Substitutions in a nanobody designed against an RND transporter

The target is an RND transporter from Pseudomonadaceae, possibly a single domain of it.

Target sequence: MKKVMMFFVACALTATSAMADEHDAMTEGELRKIDQAGQRVTLRHGPIDNLKMPPMTMVFRVENAAELEGLTAGDKVRFRADKEGGNYIVTELEKAE

Starting nanobody (VHH), numbered sequentially along the chain: EVQLVESGGGLVKPGGSLRLSCAASGFTFSDYAMAWFRQAPGKEREFVSAILSSGSTYYVDSVKGRFTISRDNAKNSLYLQMNSLRAEDTAVYYCAAYDEDSPSDYEEMYWGQGTLVTVSS

All structures and effects described here come from comparing computational predictions of the interface, and none is measured.

(1) The first variant carries E100D in CDR3. The binder's Glu100 forms a salt bridge with target Arg44, and its backbone hydrogen-bonds to target Thr57. Predicted binding is essentially unchanged, so the starting design remains the incumbent, the best design so far. Asp100 keeps the salt bridge and a bond to Thr57, though not the backbone-to-backbone one, while binder Leu52 gains contact with target Pro55. The length of the acidic side chain seems to matter little.

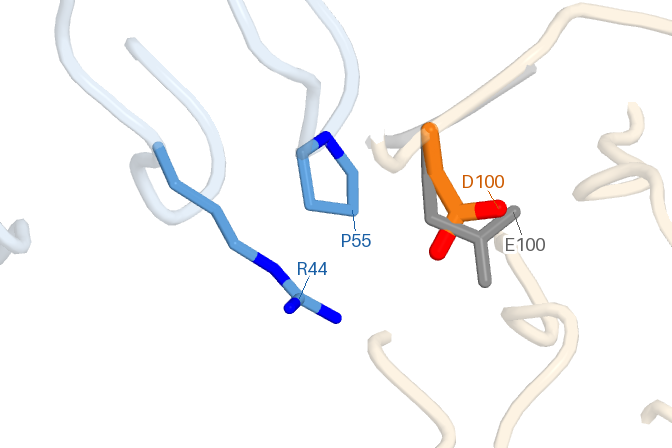
E100D beside target Arg44 and Pro55, with the old side chain in gray, the new one in orange and target residues in blue. Here and below, any dashes link polar atoms that lie close in one sampled model; only those that persist from model to model count as bonds in the text.

(2) Y106P replaces a CDR3 tyrosine that lies against target Met53 and Pro54 and hydrogen-bonds to the backbone of Lys52. This variant is expected to be a stronger binder and becomes the incumbent. Pro106 meets target Met53, Met56, Met58 and Tyr88, and binder Met109 now reaches Met56. A compact nonpolar residue probably suits this methionine-rich surface well enough to outweigh the lost hydrogen bond.

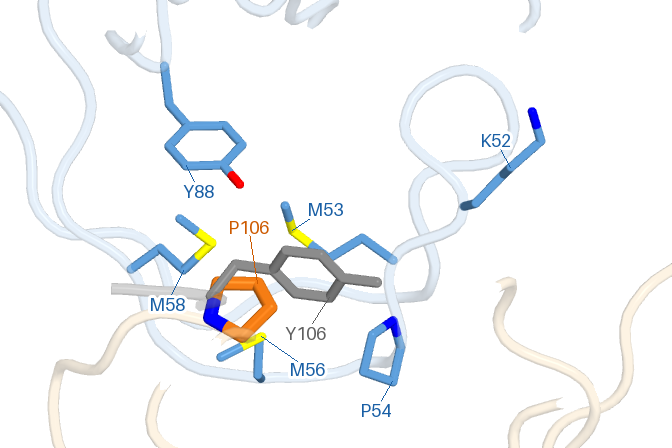
Y106P among target Lys52, Met53, Pro54, Met56, Met58 and Tyr88.

(3) In CDR2, T57I alters the binder's own Thr57, which has no persistent contact with the target. Expected binding stays about the same, and the substitution is not kept. Isoleucine likewise finds no lasting partner, so its added hydrophobic surface presumably goes unused.

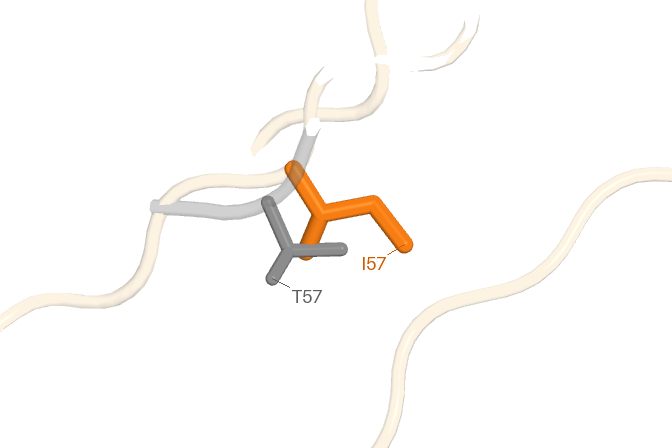
T57I in the binder, with no target residue near enough to be drawn.

(4) A50L enlarges a CDR2 alanine whose methyl group rests on target Pro55. A much weaker binder is expected, and Ala50 stays. The variant cannot be placed on the target with confidence, so its contacts are unknown. One plausible reading is that the space beside Pro55 accommodates a methyl group but not a much larger side chain.

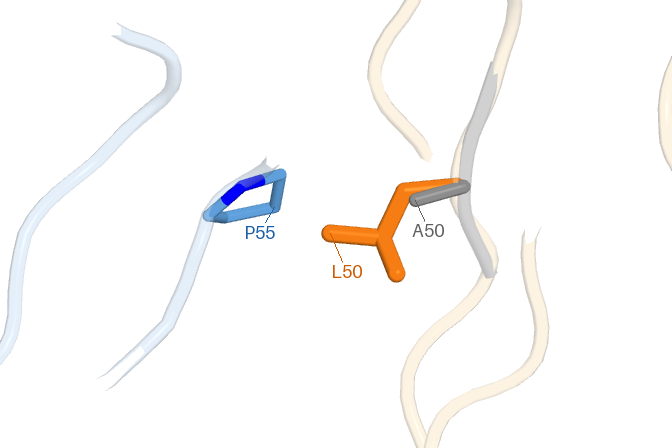
A50L near target Pro55, with the variant superimposed on the earlier design's pose.

(5) The substitution P103I falls on a CDR3 proline that sits against target Thr42 and Thr57. The variant is expected to be a weaker binder than the incumbent and is set aside. Ile103 still touches Thr42 but exchanges Thr57 for target Val59, and binder Met109 loses its contacts with target Pro54 and Met56. Since proline restricts the backbone, its removal may disturb the loop several residues away.

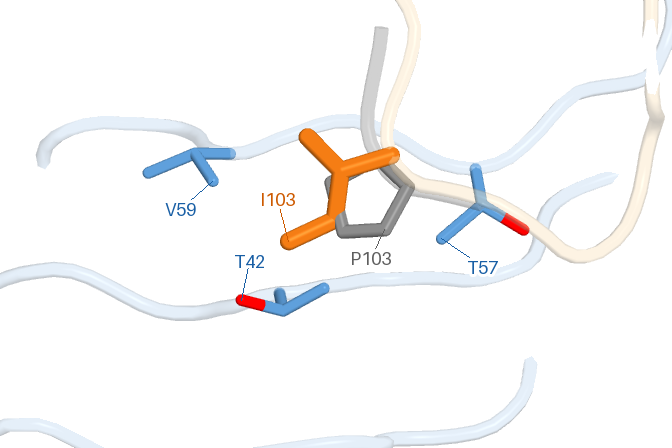
P103I with target Thr42, Thr57 and Val59.

(6) A50Q puts a long polar side chain in place of the binder alanine that touches target Pro55. The prediction is for a far weaker binder, leaving the incumbent in place. Gln50 contacts Pro55 and hydrogen-bonds to its backbone, but binder Glu100 loses its hydrogen bonds to target Thr57, and binder Asp101 its salt bridge to target Arg32. As with leucine, bulk is the likely problem: making room for it appears to displace CDR3.

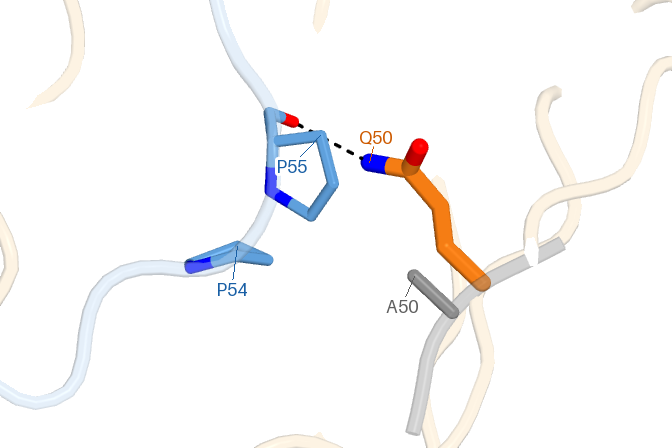
A50Q next to target Pro54 and Pro55.

(7) P106L changes the CDR3 proline that contacts target Met53, Met56, Met58 and Tyr88. With leucine the nanobody is expected to be a stronger binder, and this variant takes over as the incumbent. Leu106 lies against target Pro54 instead of the proline's partners. The contacts alone do not explain the gain, although a flexible aliphatic side chain may fit here more comfortably than either ring.

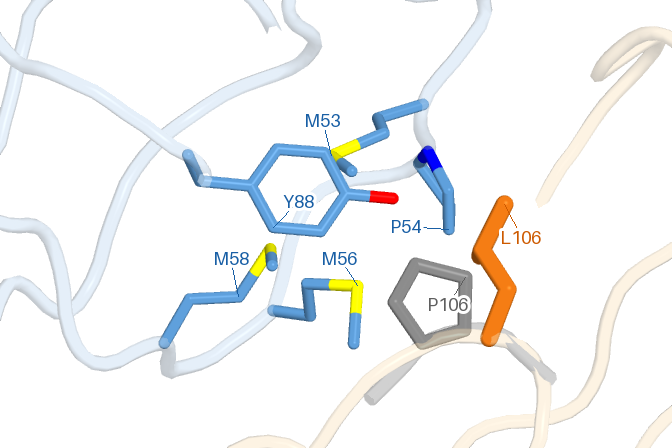
P106L among target Met53, Pro54, Met56, Met58 and Tyr88.

(8) D101G removes a CDR3 side chain that forms salt bridges with target Arg32 and Arg44 and also presses against the latter. Predicted binding falls sharply, so Asp101 is retained. Glycine holds no stable contact, and the nanobody shifts on the target. In its framework, Phe37 parts from target Pro54, while Glu46 and Phe47 lose their interactions with target Lys52. The aspartate probably anchors the whole orientation, though glycine's flexibility may add to the loss.

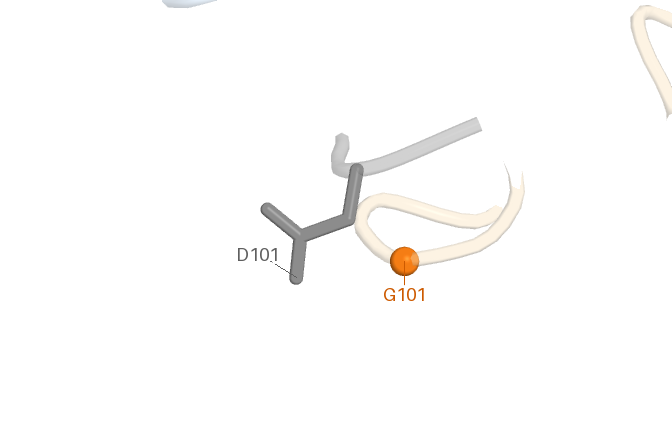
D101G with the old binder superimposed on the new pose and no target residue close enough to be drawn.

(9) Y58F takes the hydroxyl from a CDR2 tyrosine that leans on target Pro47 and Pro55. The variant is expected to bind about as well as the incumbent, which is kept. Phe58 touches the same prolines, suggesting that the aromatic ring supplies the contact and the hydroxyl adds little.

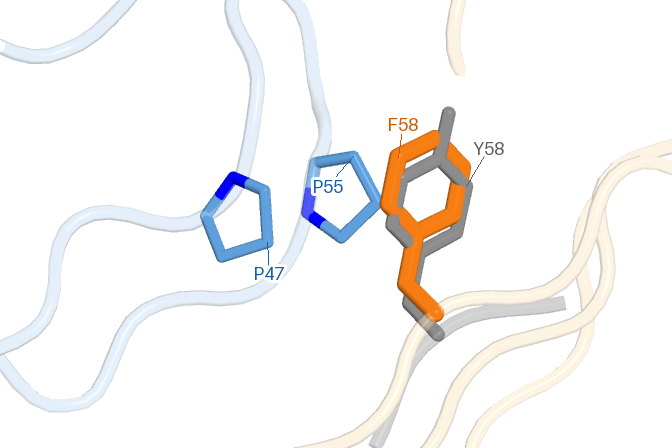
Y58F beside target Pro47 and Pro55.

(10) With E100I, a nonpolar residue replaces the binder glutamate that pairs with target Arg44 and bonds through its backbone to target Thr57. Neither a stronger nor a weaker binder is expected, and Glu100 remains. Ile100 gives up the salt bridge, preserves the backbone hydrogen bonds and settles against target Pro55 and Met56. Either the salt bridge contributes little or the new nonpolar contact makes up for it.

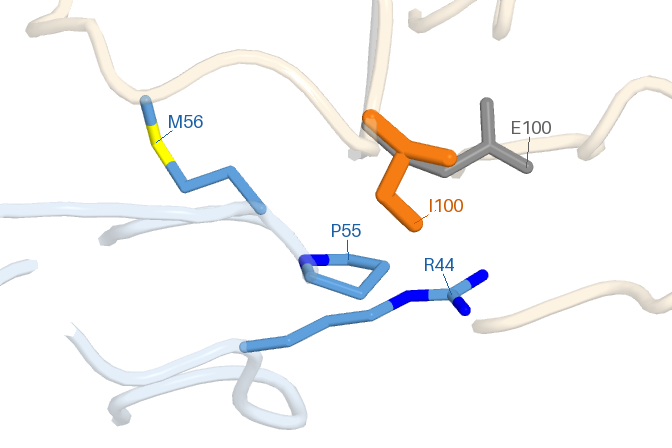
E100I with target Arg44, Pro55 and Met56.

(11) E100R reverses the charge of the same glutamate, the partner of target Arg44 and Thr57. The result is expected to be a weaker binder and is not carried forward. Arg100 keeps the bonds to Thr57, touches target Arg44, Pro55 and Met56, and hydrogen-bonds to the backbone of target His45. Elsewhere, binder Glu46 gains a salt bridge to target Lys52, and binder Leu106 reaches Met56. However, binder Phe47 loses target Pro47 and Pro55, and binder Ala50 also loses Pro55. Placing a positive charge beside Arg44 and loosening the proline contacts probably costs more than the additions return.

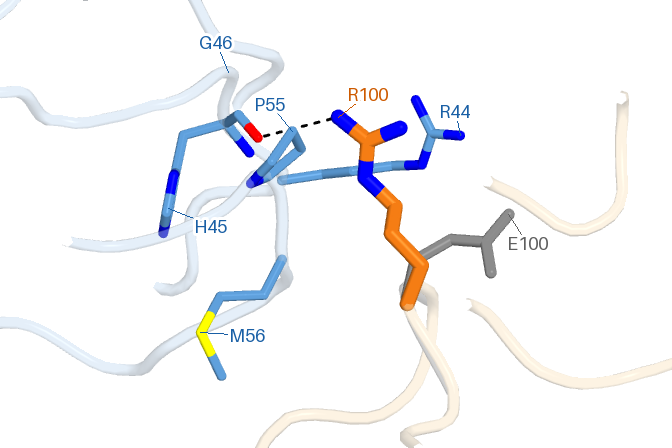
E100R among target Arg44, His45, Gly46, Pro55 and Met56.

(12) P103Q exchanges the binder proline resting on target Thr42 and Thr57 for a flexible amide side chain. This makes for a much weaker predicted binder, and the proline stays. Like isoleucine, Gln103 touches target Thr42 and Val59 but not Thr57. Binder Phe47 also separates from target Pro47, and binder Ala50 from target Pro55. That polar and nonpolar replacements both fare worse points to a need for proline's shape or rigidity.

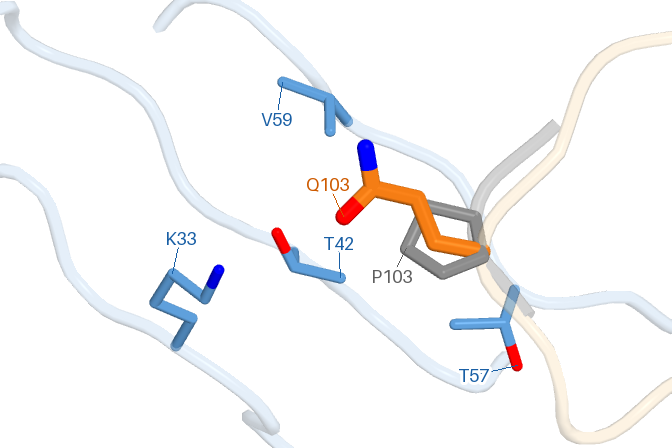
P103Q with target Lys33, Thr42, Thr57 and Val59.

(13) Toward the end of CDR3, M109F replaces a methionine in contact with target Pro54 and Met56. A stronger binder is expected, and the variant becomes the incumbent. Phe109 has the same partners, so the gain may lie in the quality of the fit. A flat aromatic ring could cover this nonpolar patch more fully while giving up less freedom of motion than methionine.

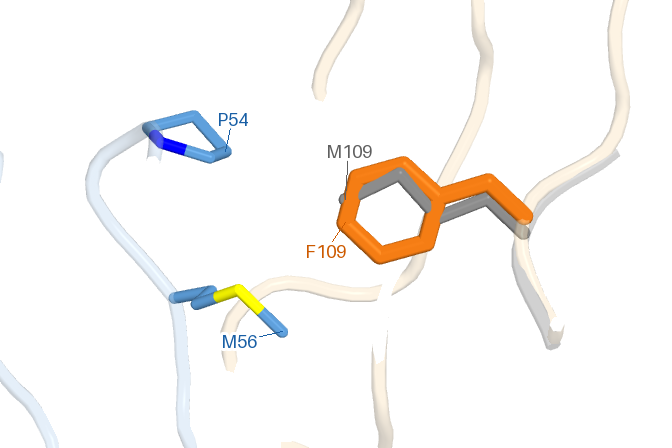
M109F against target Pro54 and Met56.

(14) S102A removes the hydroxyl from a CDR3 serine that only grazes target Thr57. No appreciable change in binding is predicted, and the incumbent stands. Ala102 is just as marginal a contact, which suggests that this side chain does little even though both its neighbours in the loop engage the target.

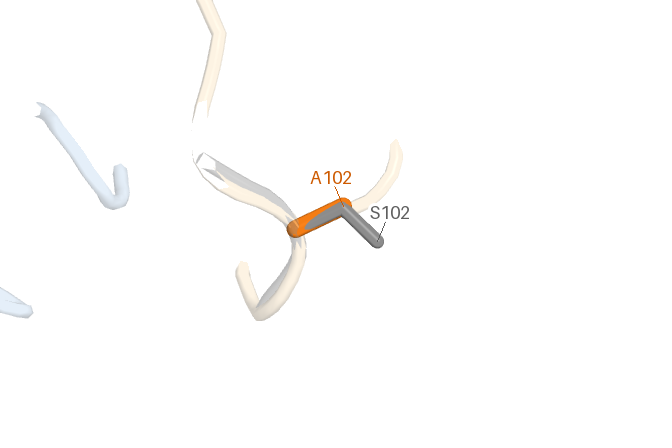
S102A in the binder, with no target residue within drawing distance.

(15) D105M replaces a CDR3 aspartate that makes only glancing contact with target Met56 and Met58. In expected binding the variant is level with the incumbent, so it is not adopted. Met105 does reach target Tyr88, but this contact may be too peripheral to repay the cost of ordering a long side chain.

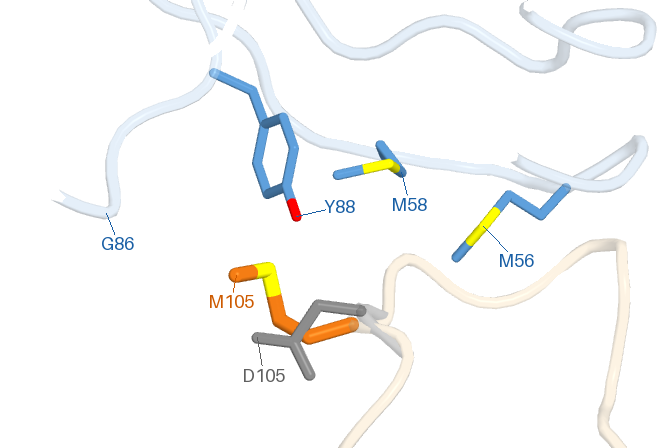
D105M near target Met56, Met58, Gly86 and Tyr88.

(16) P103Y introduces a large aromatic residue where the binder's proline meets target Thr42 and Thr57. The variant is expected to be a far weaker binder and is dropped. Tyr103 leaves both threonines and lies on target Met58 and Val59. Every replacement at this position loses the Thr57 contact, consistent with proline holding a compact turn close to the target strand.

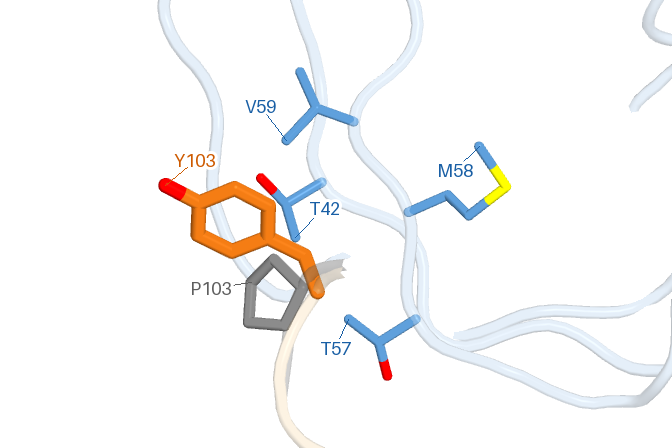
P103Y with target Thr42, Thr57, Met58 and Val59.

(17) Y98V shortens a CDR3 residue whose ring contacts target Pro54 and Met56 and which hydrogen-bonds to the backbone of Pro55. Much weaker binding is expected, and Tyr98 is kept. No reliable arrangement of the complex emerges, so new contacts cannot be assigned. Valine has neither the reach nor the hydroxyl of tyrosine, and the loss of either or both could be responsible.

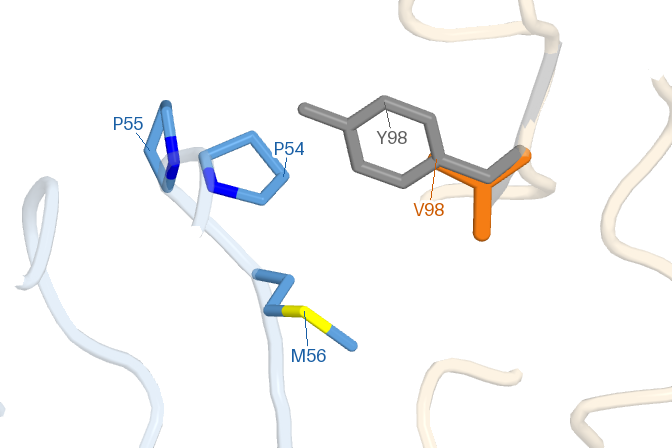
Y98V near target Pro54, Pro55 and Met56, with the variant superimposed on the earlier design's pose.

The best design overall is variant 13. It differs from the start by Y106L, reached by way of proline, and by M109F. Its interface is modelled with confidence, and it is expected to be a much stronger binder than the starting nanobody.

Final sequence: EVQLVESGGGLVKPGGSLRLSCAASGFTFSDYAMAWFRQAPGKEREFVSAILSSGSTYYVDSVKGRFTISRDNAKNSLYLQMNSLRAEDTAVYYCAAYDEDSPSDLEEFYWGQGTLVTVSS

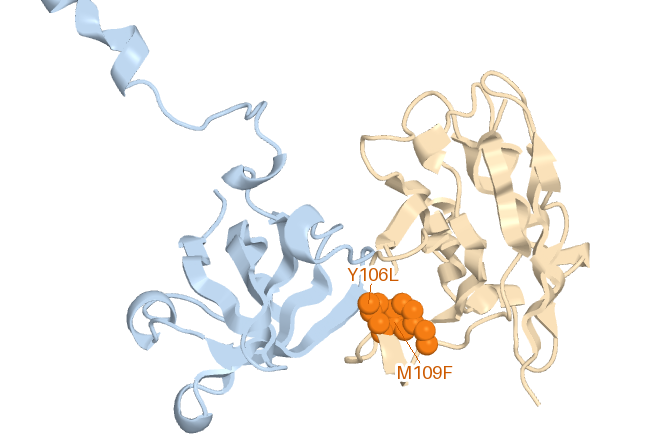
The final complex, with the target in pale blue, the binder in pale orange and the side chains that differ from the start as orange spheres.

The predictions favor a binder that surrounds the target's nonpolar stretch from Met53 to Met56 with well-fitted hydrophobic side chains. In CDR3 this means leucine at 106, phenylalanine at 109 and tyrosine at 98, the last also bonding to the target backbone. In CDR2, position 50 is best kept as small as alanine, while either tyrosine or phenylalanine serves at 58. Framework Phe37 and Phe47 complete this surface in the model, although neither is tested by substitution.

On the adjoining target strands, the predictions favor an acidic residue at binder position 101, facing target Arg32 and Arg44, and proline at 103, against target Thr42 and Thr57. Binder residues 100 and 104 pair with Thr57 through their backbones, and position 100 accepts glutamate, aspartate or isoleucine. The substitutions tried at binder positions 57, 102 and 105 make little difference. The changes to avoid are bulk at 50, a small aliphatic residue at 98, a positive charge at 100, loss of the aspartate at 101 and replacement of Pro103. A new local contact is no guarantee of stronger predicted binding, particularly when it unseats contacts elsewhere.